User: What surface does this 63-residue minibinder cover on its target, a tyrosine-protein phosphatase from Lactobacillaceae?

Target: AFQAELDVNDIPLTIFPGQEVHLNGQLMDHLDDLLGIDTGRNYLLLELPHEMVPSYLDELIFQLSCEGITPVIAHPERNAQIIAEPQRLYKLAEDGVLAQVTATSLVGAFGEQVQRTAKEFVKCGLVQVVASDAHTLKNRGFAMTKAYQVLNEMDSKYPERFATNARDLLNGDQIELGEIKMPRKQRKHWLF

Starting binder: MSGSGRPVLMTFYRDTTLEEAREVVRDALPSYTPEEVDAVARRALEVLEETGADNLMVAQVPR

Predicted starting complex, target first:
């Protein structure tokens, strides 16, 4: 099984392979087969179903906590139920759950509602890292660079904060959530 | 300087082609040469195949 840190030969970089785990009701049965974000599996990246937040999520989060694992929710700004009821992410954050925002969401590639939702989550302290995604880059080059520019425009401290969070995540070090705020629901149509 | 000292998070999938992988790497690491981009993209897809997972998140930290 693949659990080790990898180096790219002839390039002075370190690769930390991880996994975006599809959420299902049997995840705990196969926990030993899953890759964490970090080598020690202190963090597990969870992908929710696109249309909903499963009713069993709270129980799963508790079970992972008992194993010393902090869940990181992948791209919550793209989950239909979280977009409609963003306080759901706030409640998860109160329980120590972290989240990862997608670069293309921040730059508006999925439309204004998703972009405003992503920005609201950043402003409210509910997402801690940004990632580029092969599925979302089709004809949308420079998304990661543009996402960091968006972060900088929102607050000049965000780029370094997000970079530090990513480093802590990869090392399995604790990420401090800091102050979190209740997010506001974003309109589907900016001009209306 | 911006971005060169930052960890970069990239996600690849079983259906990601090599050219799509290069695009992701190029986007995340814009200072890299085409040869470096190609090497990283190929290695990421090799690791994805070796692990058998549905997807692979790759984090890279500049040395």
């Amino acid at each position: 099984a693949f659990q080790a840190e990898l180096d790219v030969n002839d390039i002075p970089l370190t690769i930390f392979p991880g996994q975006e785990v599809h959420l299902n009701g049997q995840l705990m049965d196969h926990l030993d087969d899953l890759l964490g974000i970090d080598t020690g599996r202190n963090y597990l990246l969870l992908e929710l179903p696109h249309e909903m937040v499963p009713s069993y999520l709270d129980e799963l989060i508790f079970q992972l906590s008992c194993e010393g694992i902090t869940p990181v929710i992948a791209h919550p700004e793209r989950n239909a139920q979280i977009i409609a009821e963003p306080q759901r992410l706030y409640k998860l954050a109160e329980d120590g759950v972290l989240a990862q925002v997608t670069a293309t969401s921040l730059v508006g590639a999925f439309g204004e509602q998703v972009q405003r939702t992503a920005k609201e989550f950043v402003k409210c302290g509910l997402v801690q890292v940004v990632a580029s995604d092969a599925h979302t880059l089709k004809n949308r080059g420079f998304a990661m660079t543009k996402a960091y520019q968006v972060l900088n425009e929102m607050d000049s401290k965000y780029p370094e904060r997000f970079a530090t969070n990513a480093r802590d995540l990869l090392n399995g070090d604790q990420i401090e959530l800091g102050e979190i705020k209740m997010p506001r629901k974003q309109r589907k149509h900016w001009l209306f | 300087m911006s971005g060169s000292g930052r960890p970069v998070l990239m996600t690849f999938y079983r259906d990601t082609t090599l050219e799509e992988a290069r695009e992701v790497v190029r986007d995340a690491l814009p200072s890299y040469t085409p040869e470096e981009v190609d090497a990283v993209a190929r290695r990421a897809l090799e690791v994805l195949e070796e692990t058998g997972a549905d997807n692979l998140m790759v984090a890279q930290v500049p040395r």

Model: It covers a broad surface of strands, loops and helices. The binder's first strand pairs with target Ser132 and Ala134, and its second with target Gly18. Its first helix meets target Phe142 through Met144, while its second lies along the target's N-terminal stretch. All structures and binding outcomes here are computed, and none has been measured.

User: Verdict on D27W/M57Y?

Model: Predicted to be detrimental, so the starting design remains the current lead. Binder Asp27, in the first helix, hydrogen-bonds to target Ser132 and the backbone of Phe142, Ala143 and Met144. Binder Met57, in the second strand, pairs with target Gly18 and touches Ile37. The aromatic replacements may be too bulky, but the variant cannot be placed reliably, and neither can be blamed alone.

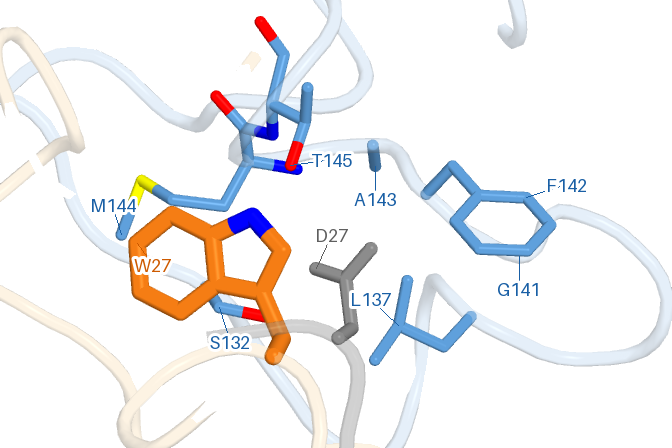
D27W is laid onto the earlier design's pose, with the old side chain gray, the new one orange, and target residues including Ser132 and Phe142 blue. Dashes in these pictures mark polar contacts in a single prediction; some don't hold up in repeat predictions, and the text doesn't count them.

User: Does the N55S variant bind less or more avidly than the current lead?

Model: Far more avidly, by prediction, and it becomes the current lead. In the binder's second strand, Asn55 hydrogen-bonds to the backbone of target Glu20. Serine instead pairs backbone to backbone with target Gly18 and hydrogen-bonds to Glu47. Binder Leu9 also gains target Val130 and Leu169, though some packing elsewhere goes. The shorter side chain probably lets the strand settle more closely.

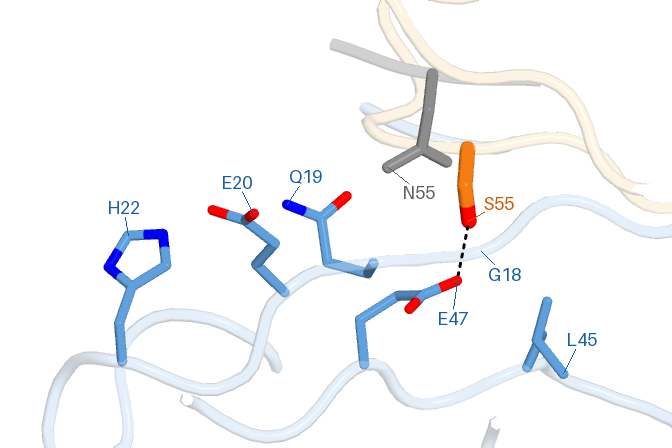
N55S is shown with target Gly18, Glu20 and Glu47.

User: Would R6Y/R63W make binding weaker or stronger?

Model: Much weaker, the prediction says. Arg6, in the binder's opening loop, rests on target Tyr148 and Ala163; tyrosine trades Ala163 for Pro159. The binder's terminal Arg63 has no stable partner, whereas tryptophan reaches target Pro12. Binder Leu9 loses target Val130, but these contacts do not readily explain so large a drop.

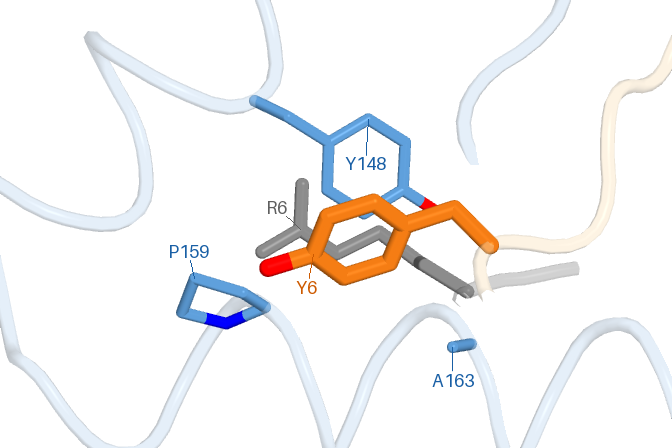
R6Y is shown with target Tyr148, Pro159 and Ala163.

User: Is F12M/A53Y likely to make the binder stickier?

Model: No, it is predicted to be far less sticky. Binder position 12, in the first strand, only grazes target Ala134 with either side chain. The binder's loop residue Ala53 makes little contact, and tyrosine there reaches target Leu35, but neighboring binder Asp54 loses its backbone pairing with target Gly18. That may matter, though either replacement could be responsible.

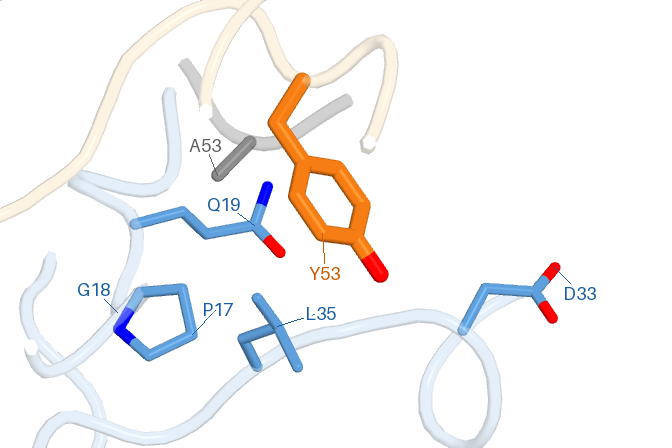
A53Y is shown with target Pro17, Gly18, Gln19 and Leu35.

User: Thinking about P7W/Q60A. Worth it?

Model: Probably not; binding is predicted to fall sharply. Tryptophan in the binder's opening loop keeps Pro7's contacts with target Ala166 and Arg167 and adds Leu170. In the second strand, alanine rests on target Leu13, which Gln60 only brushes. However, binder Leu9 loses target Val130 and Leu169, and binder Glu36 loses target Ile11. The local gains may come at the expense of the wider fit.

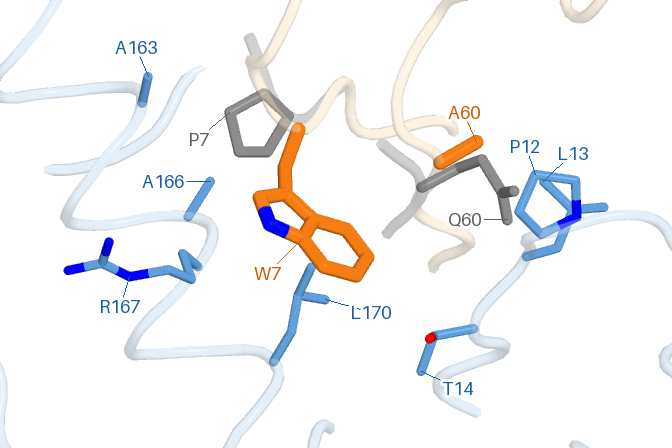
P7W/Q60A is shown with target Leu13, Ala166, Arg167 and Leu170.

User: Does R6I/D54L improve binding, or is it a liability?

Model: It is a large predicted liability. Isoleucine at binder position 6 keeps target Ala163 but loses Tyr148. Binder Asp54, in the second strand, hydrogen-bonds with target Gly18, Gln19 and Glu20, whereas leucine merely skims Gln19 and His22, and the binder shifts position. Losing that polar network is a plausible cause, although the pair does not isolate it.

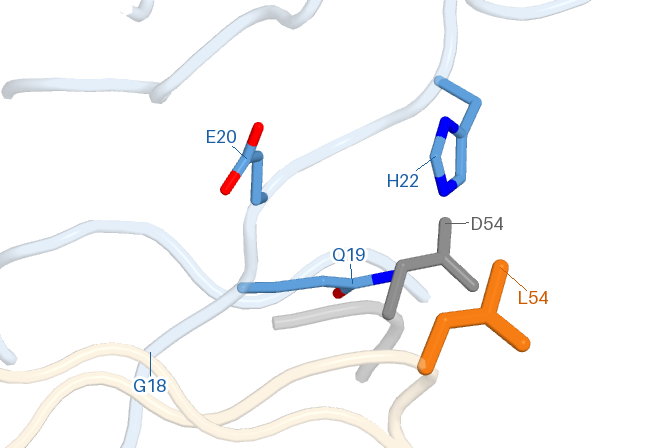
D54L is shown with target Gly18, Gln19, Glu20 and His22.

User: Verdict on V8F?

Model: Strongly detrimental, as modelled. Val8, in the binder's first strand, hardly touches target Met144, while phenylalanine reaches target Leu13. Meanwhile binder Leu9 loses target Val130 and Leu169, and binder Asp54 no longer pairs with target Gly18. Accommodating the ring seems to disturb both binder strands.

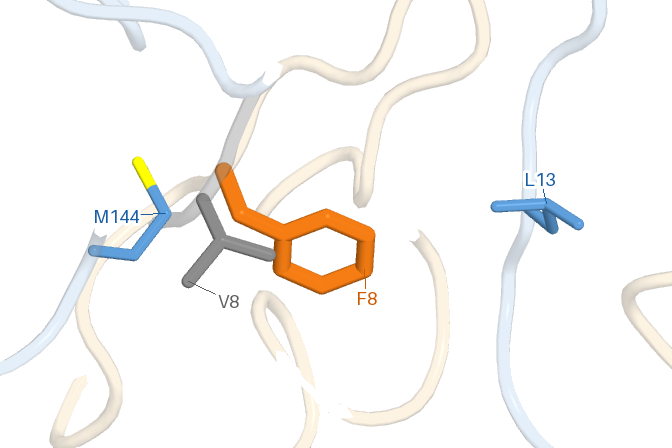
V8F is shown with target Leu13 and Met144.

User: Does the D27R variant bind less or more avidly than the current lead?

Model: Less avidly, by prediction. Binder Asp27's hydrogen bonds to target Ser132 and the backbone of Phe142 through Met144 give way to arginine's bonds to the backbone of target Leu137 and Asn139. A long, positive side chain probably cannot nestle where the short aspartate accepts hydrogen bonds.

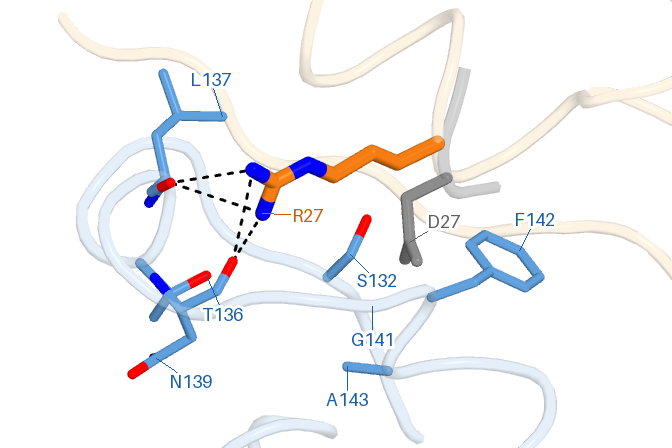
D27R is shown with target Ser132, Leu137, Asn139 and Phe142.

User: Would D27N/Q60H make binding weaker or stronger?

Model: Stronger, the prediction says, so both join N55S in the current lead. Binder Asn27 gives up aspartate's hydrogen-bond network but rests on target Ala143 and bonds backbone to backbone with Met144. Binder His60 turns glutamine's glancing contacts into packing against target Ile11 and Leu13, with a hydrogen bond to Pro12's backbone. Binder Tyr13 gains target Glu47 and His75, while binder Ser55 loses its bond to Glu47. Histidine's flat, polar ring may suit that target strand, but the credit cannot be divided.

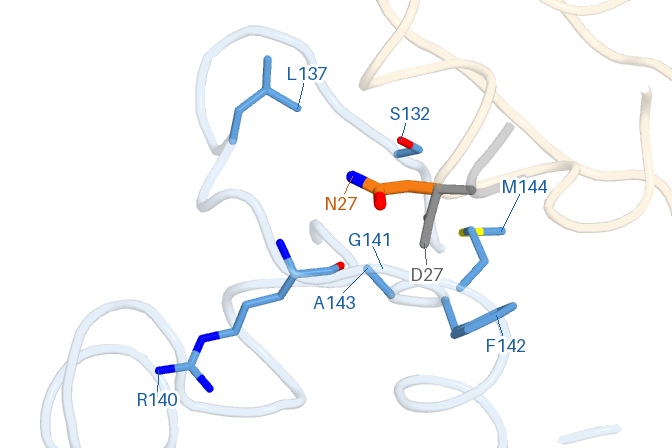
D27N is shown with target Ser132, Phe142, Ala143 and Met144.

User: Is M57V likely to make the binder stickier?

Model: No, it is expected to be far less sticky. In the current lead, binder Met57 pairs with target Phe16 and nestles against Phe16, Leu45 and Leu169. The valine variant has no dependable placement, so its contacts are unknown. Presumably a short, branched side chain cannot span this hydrophobic patch as flexible methionine does.

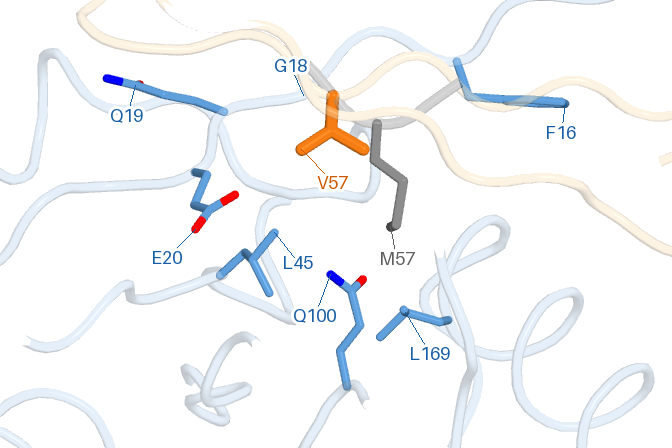
M57V is shown with target Phe16, Leu45 and Leu169.

User: Thinking about R6Y on its own. Worth it?

Model: Probably not; a steep fall in binding is predicted. Tyrosine keeps binder Arg6's contacts with target Tyr148 and Ala163 and adds Pro159. Yet binder Thr11 loses target Asp133, and binder Tyr13 loses target Glu47 and His75. Arginine's flexibility or charge may help seat the first strand, which would also fit the earlier variants replacing it.

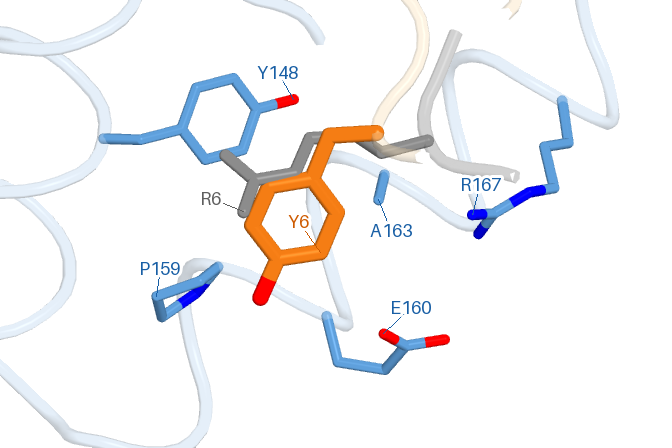
R6Y is shown with target Tyr148, Pro159, Glu160 and Ala163.

User: Does F12M/R63T improve binding, or is it a liability?

Model: It is a major liability in the predictions. Binder position 12 still only grazes target Ala134, and binder position 63 loses a faint touch on target Ile11, which explains little. Elsewhere, binder Tyr13 loses target Glu47 and His75, and binder Val24 loses its backbone bond to target Ser132. Phe12 may support the binder's own fold, but it is never replaced alone.

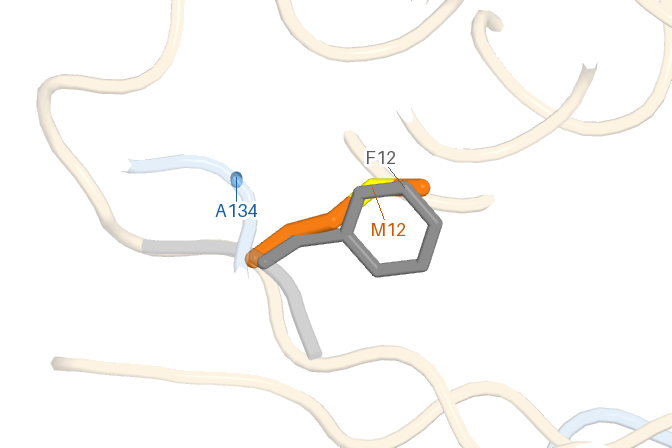
F12M is shown with target Ala134.

User: Verdict on M10Q/N27D?

Model: Predicted to be highly detrimental. Binder position 10, in the first strand, only brushes target Ala131 and Ser132 either way. Restoring binder Asp27 exchanges the bond with target Met144 for bonds to the backbone of Phe142 and Ala143, while binder Tyr13 loses target Glu47 and His75. Aspartate serves in earlier leads, so the polar replacement of Met10 may contribute, but the effects are not separated.

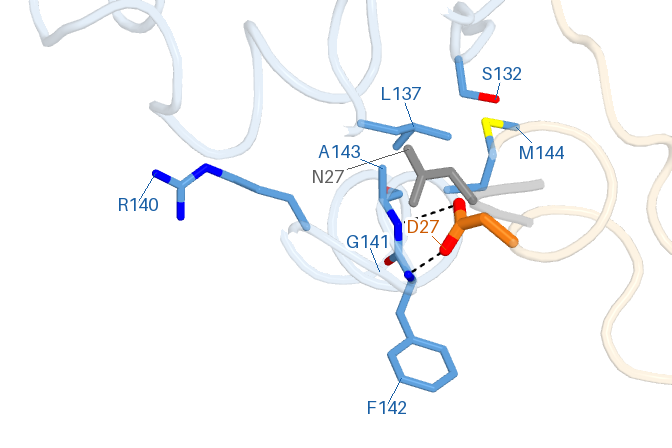
N27D is shown with target Leu137, Phe142, Ala143 and Met144.

User: Does the L9A variant bind less or more avidly than the current lead?

Model: Far less avidly, as computed. Leu9, in the binder's first strand, pairs with target Ser132 and sits among Val129, Ala131, Ala166 and Leu169. With alanine, no trustworthy arrangement of the complex emerges. Its methyl group probably leaves this hydrophobic pocket underfilled.

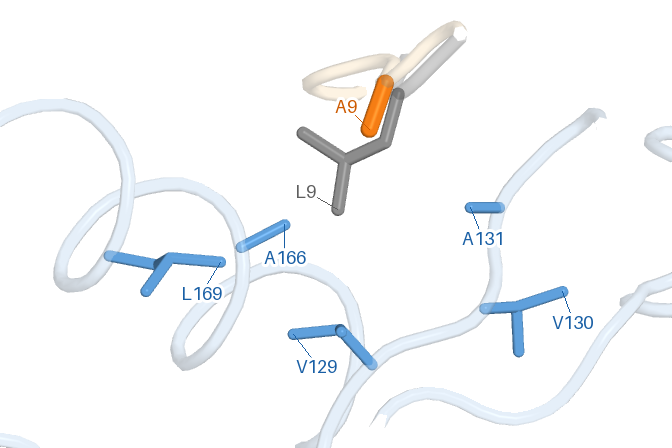
L9A is shown with target Val129, Ala131, Ala166 and Leu169.

User: Would V40L/V58Y make binding weaker or stronger?

Model: Weaker, by prediction. Binder position 40, in the second helix, touches target Ile11 and Leu13 with either side chain. In the second strand, tyrosine keeps Val58's contact with target Leu13 and adds Ile15, but binder Met57 loses target Leu169. The combined bulk may nudge that methionine out of place.

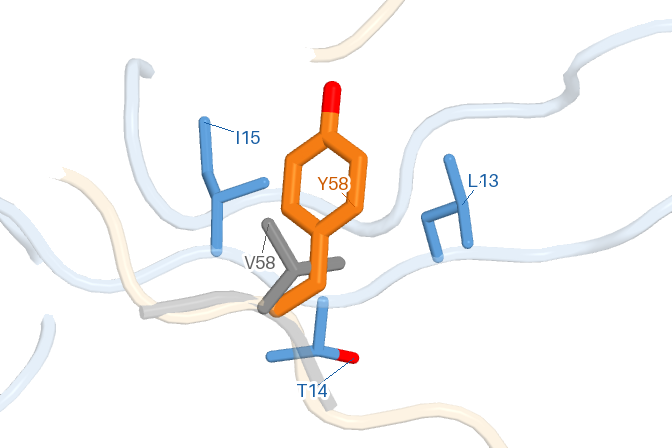
V58Y is shown with target Leu13, Thr14 and Ile15.

User: Which design comes out best overall?

Model: The one carrying D27N/N55S/Q60H. It is predicted to bind far better than the starting design, with a confidently modelled interface.

Final binder: MSGSGRPVLMTFYRDTTLEEAREVVRNALPSYTPEEVDAVARRALEVLEETGADSLMVAHVPR

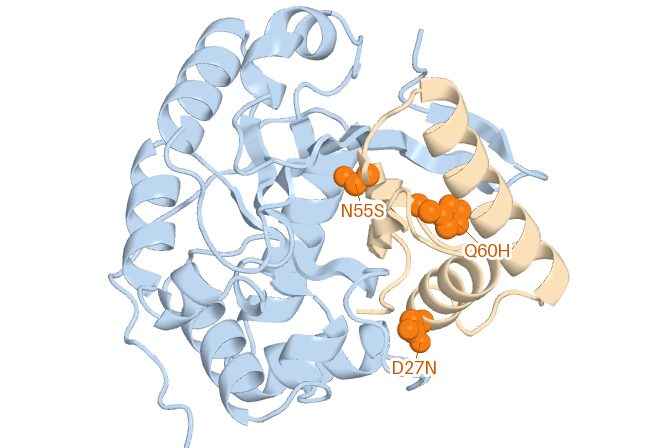
The whole final complex shows the target in pale blue and the binder in pale orange, with the D27N/N55S/Q60H side chains as orange spheres.

User: What does this target want from a binder?

Model: The predictions favor binder strands that pair with the target's backbone, anchored by well-fitted hydrophobic side chains: Leu9 against target Val129, Ala131 and Leu169, and Met57 against target Phe16 and Leu45.

Around those anchors, they favor a small serine at binder position 55, the clearest single gain, and arginine at 6. Binder Asp54 bonding to target Gly18 through Glu20, a compact Asn27 beside target Met144, and His60 against target Ile11 and Leu13 are supported by paired replacements. Binder Tyr13 is never replaced, but its contacts with target Glu47 and His75 vanish in several poorer variants.

The predictions disfavor shrinking binder Leu9 or Met57, or placing arginine at 27, tyrosine at 6 or phenylalanine at 8. Added bulk often wins a local contact while disturbing others, so the favored side chains are those that keep both strands seated.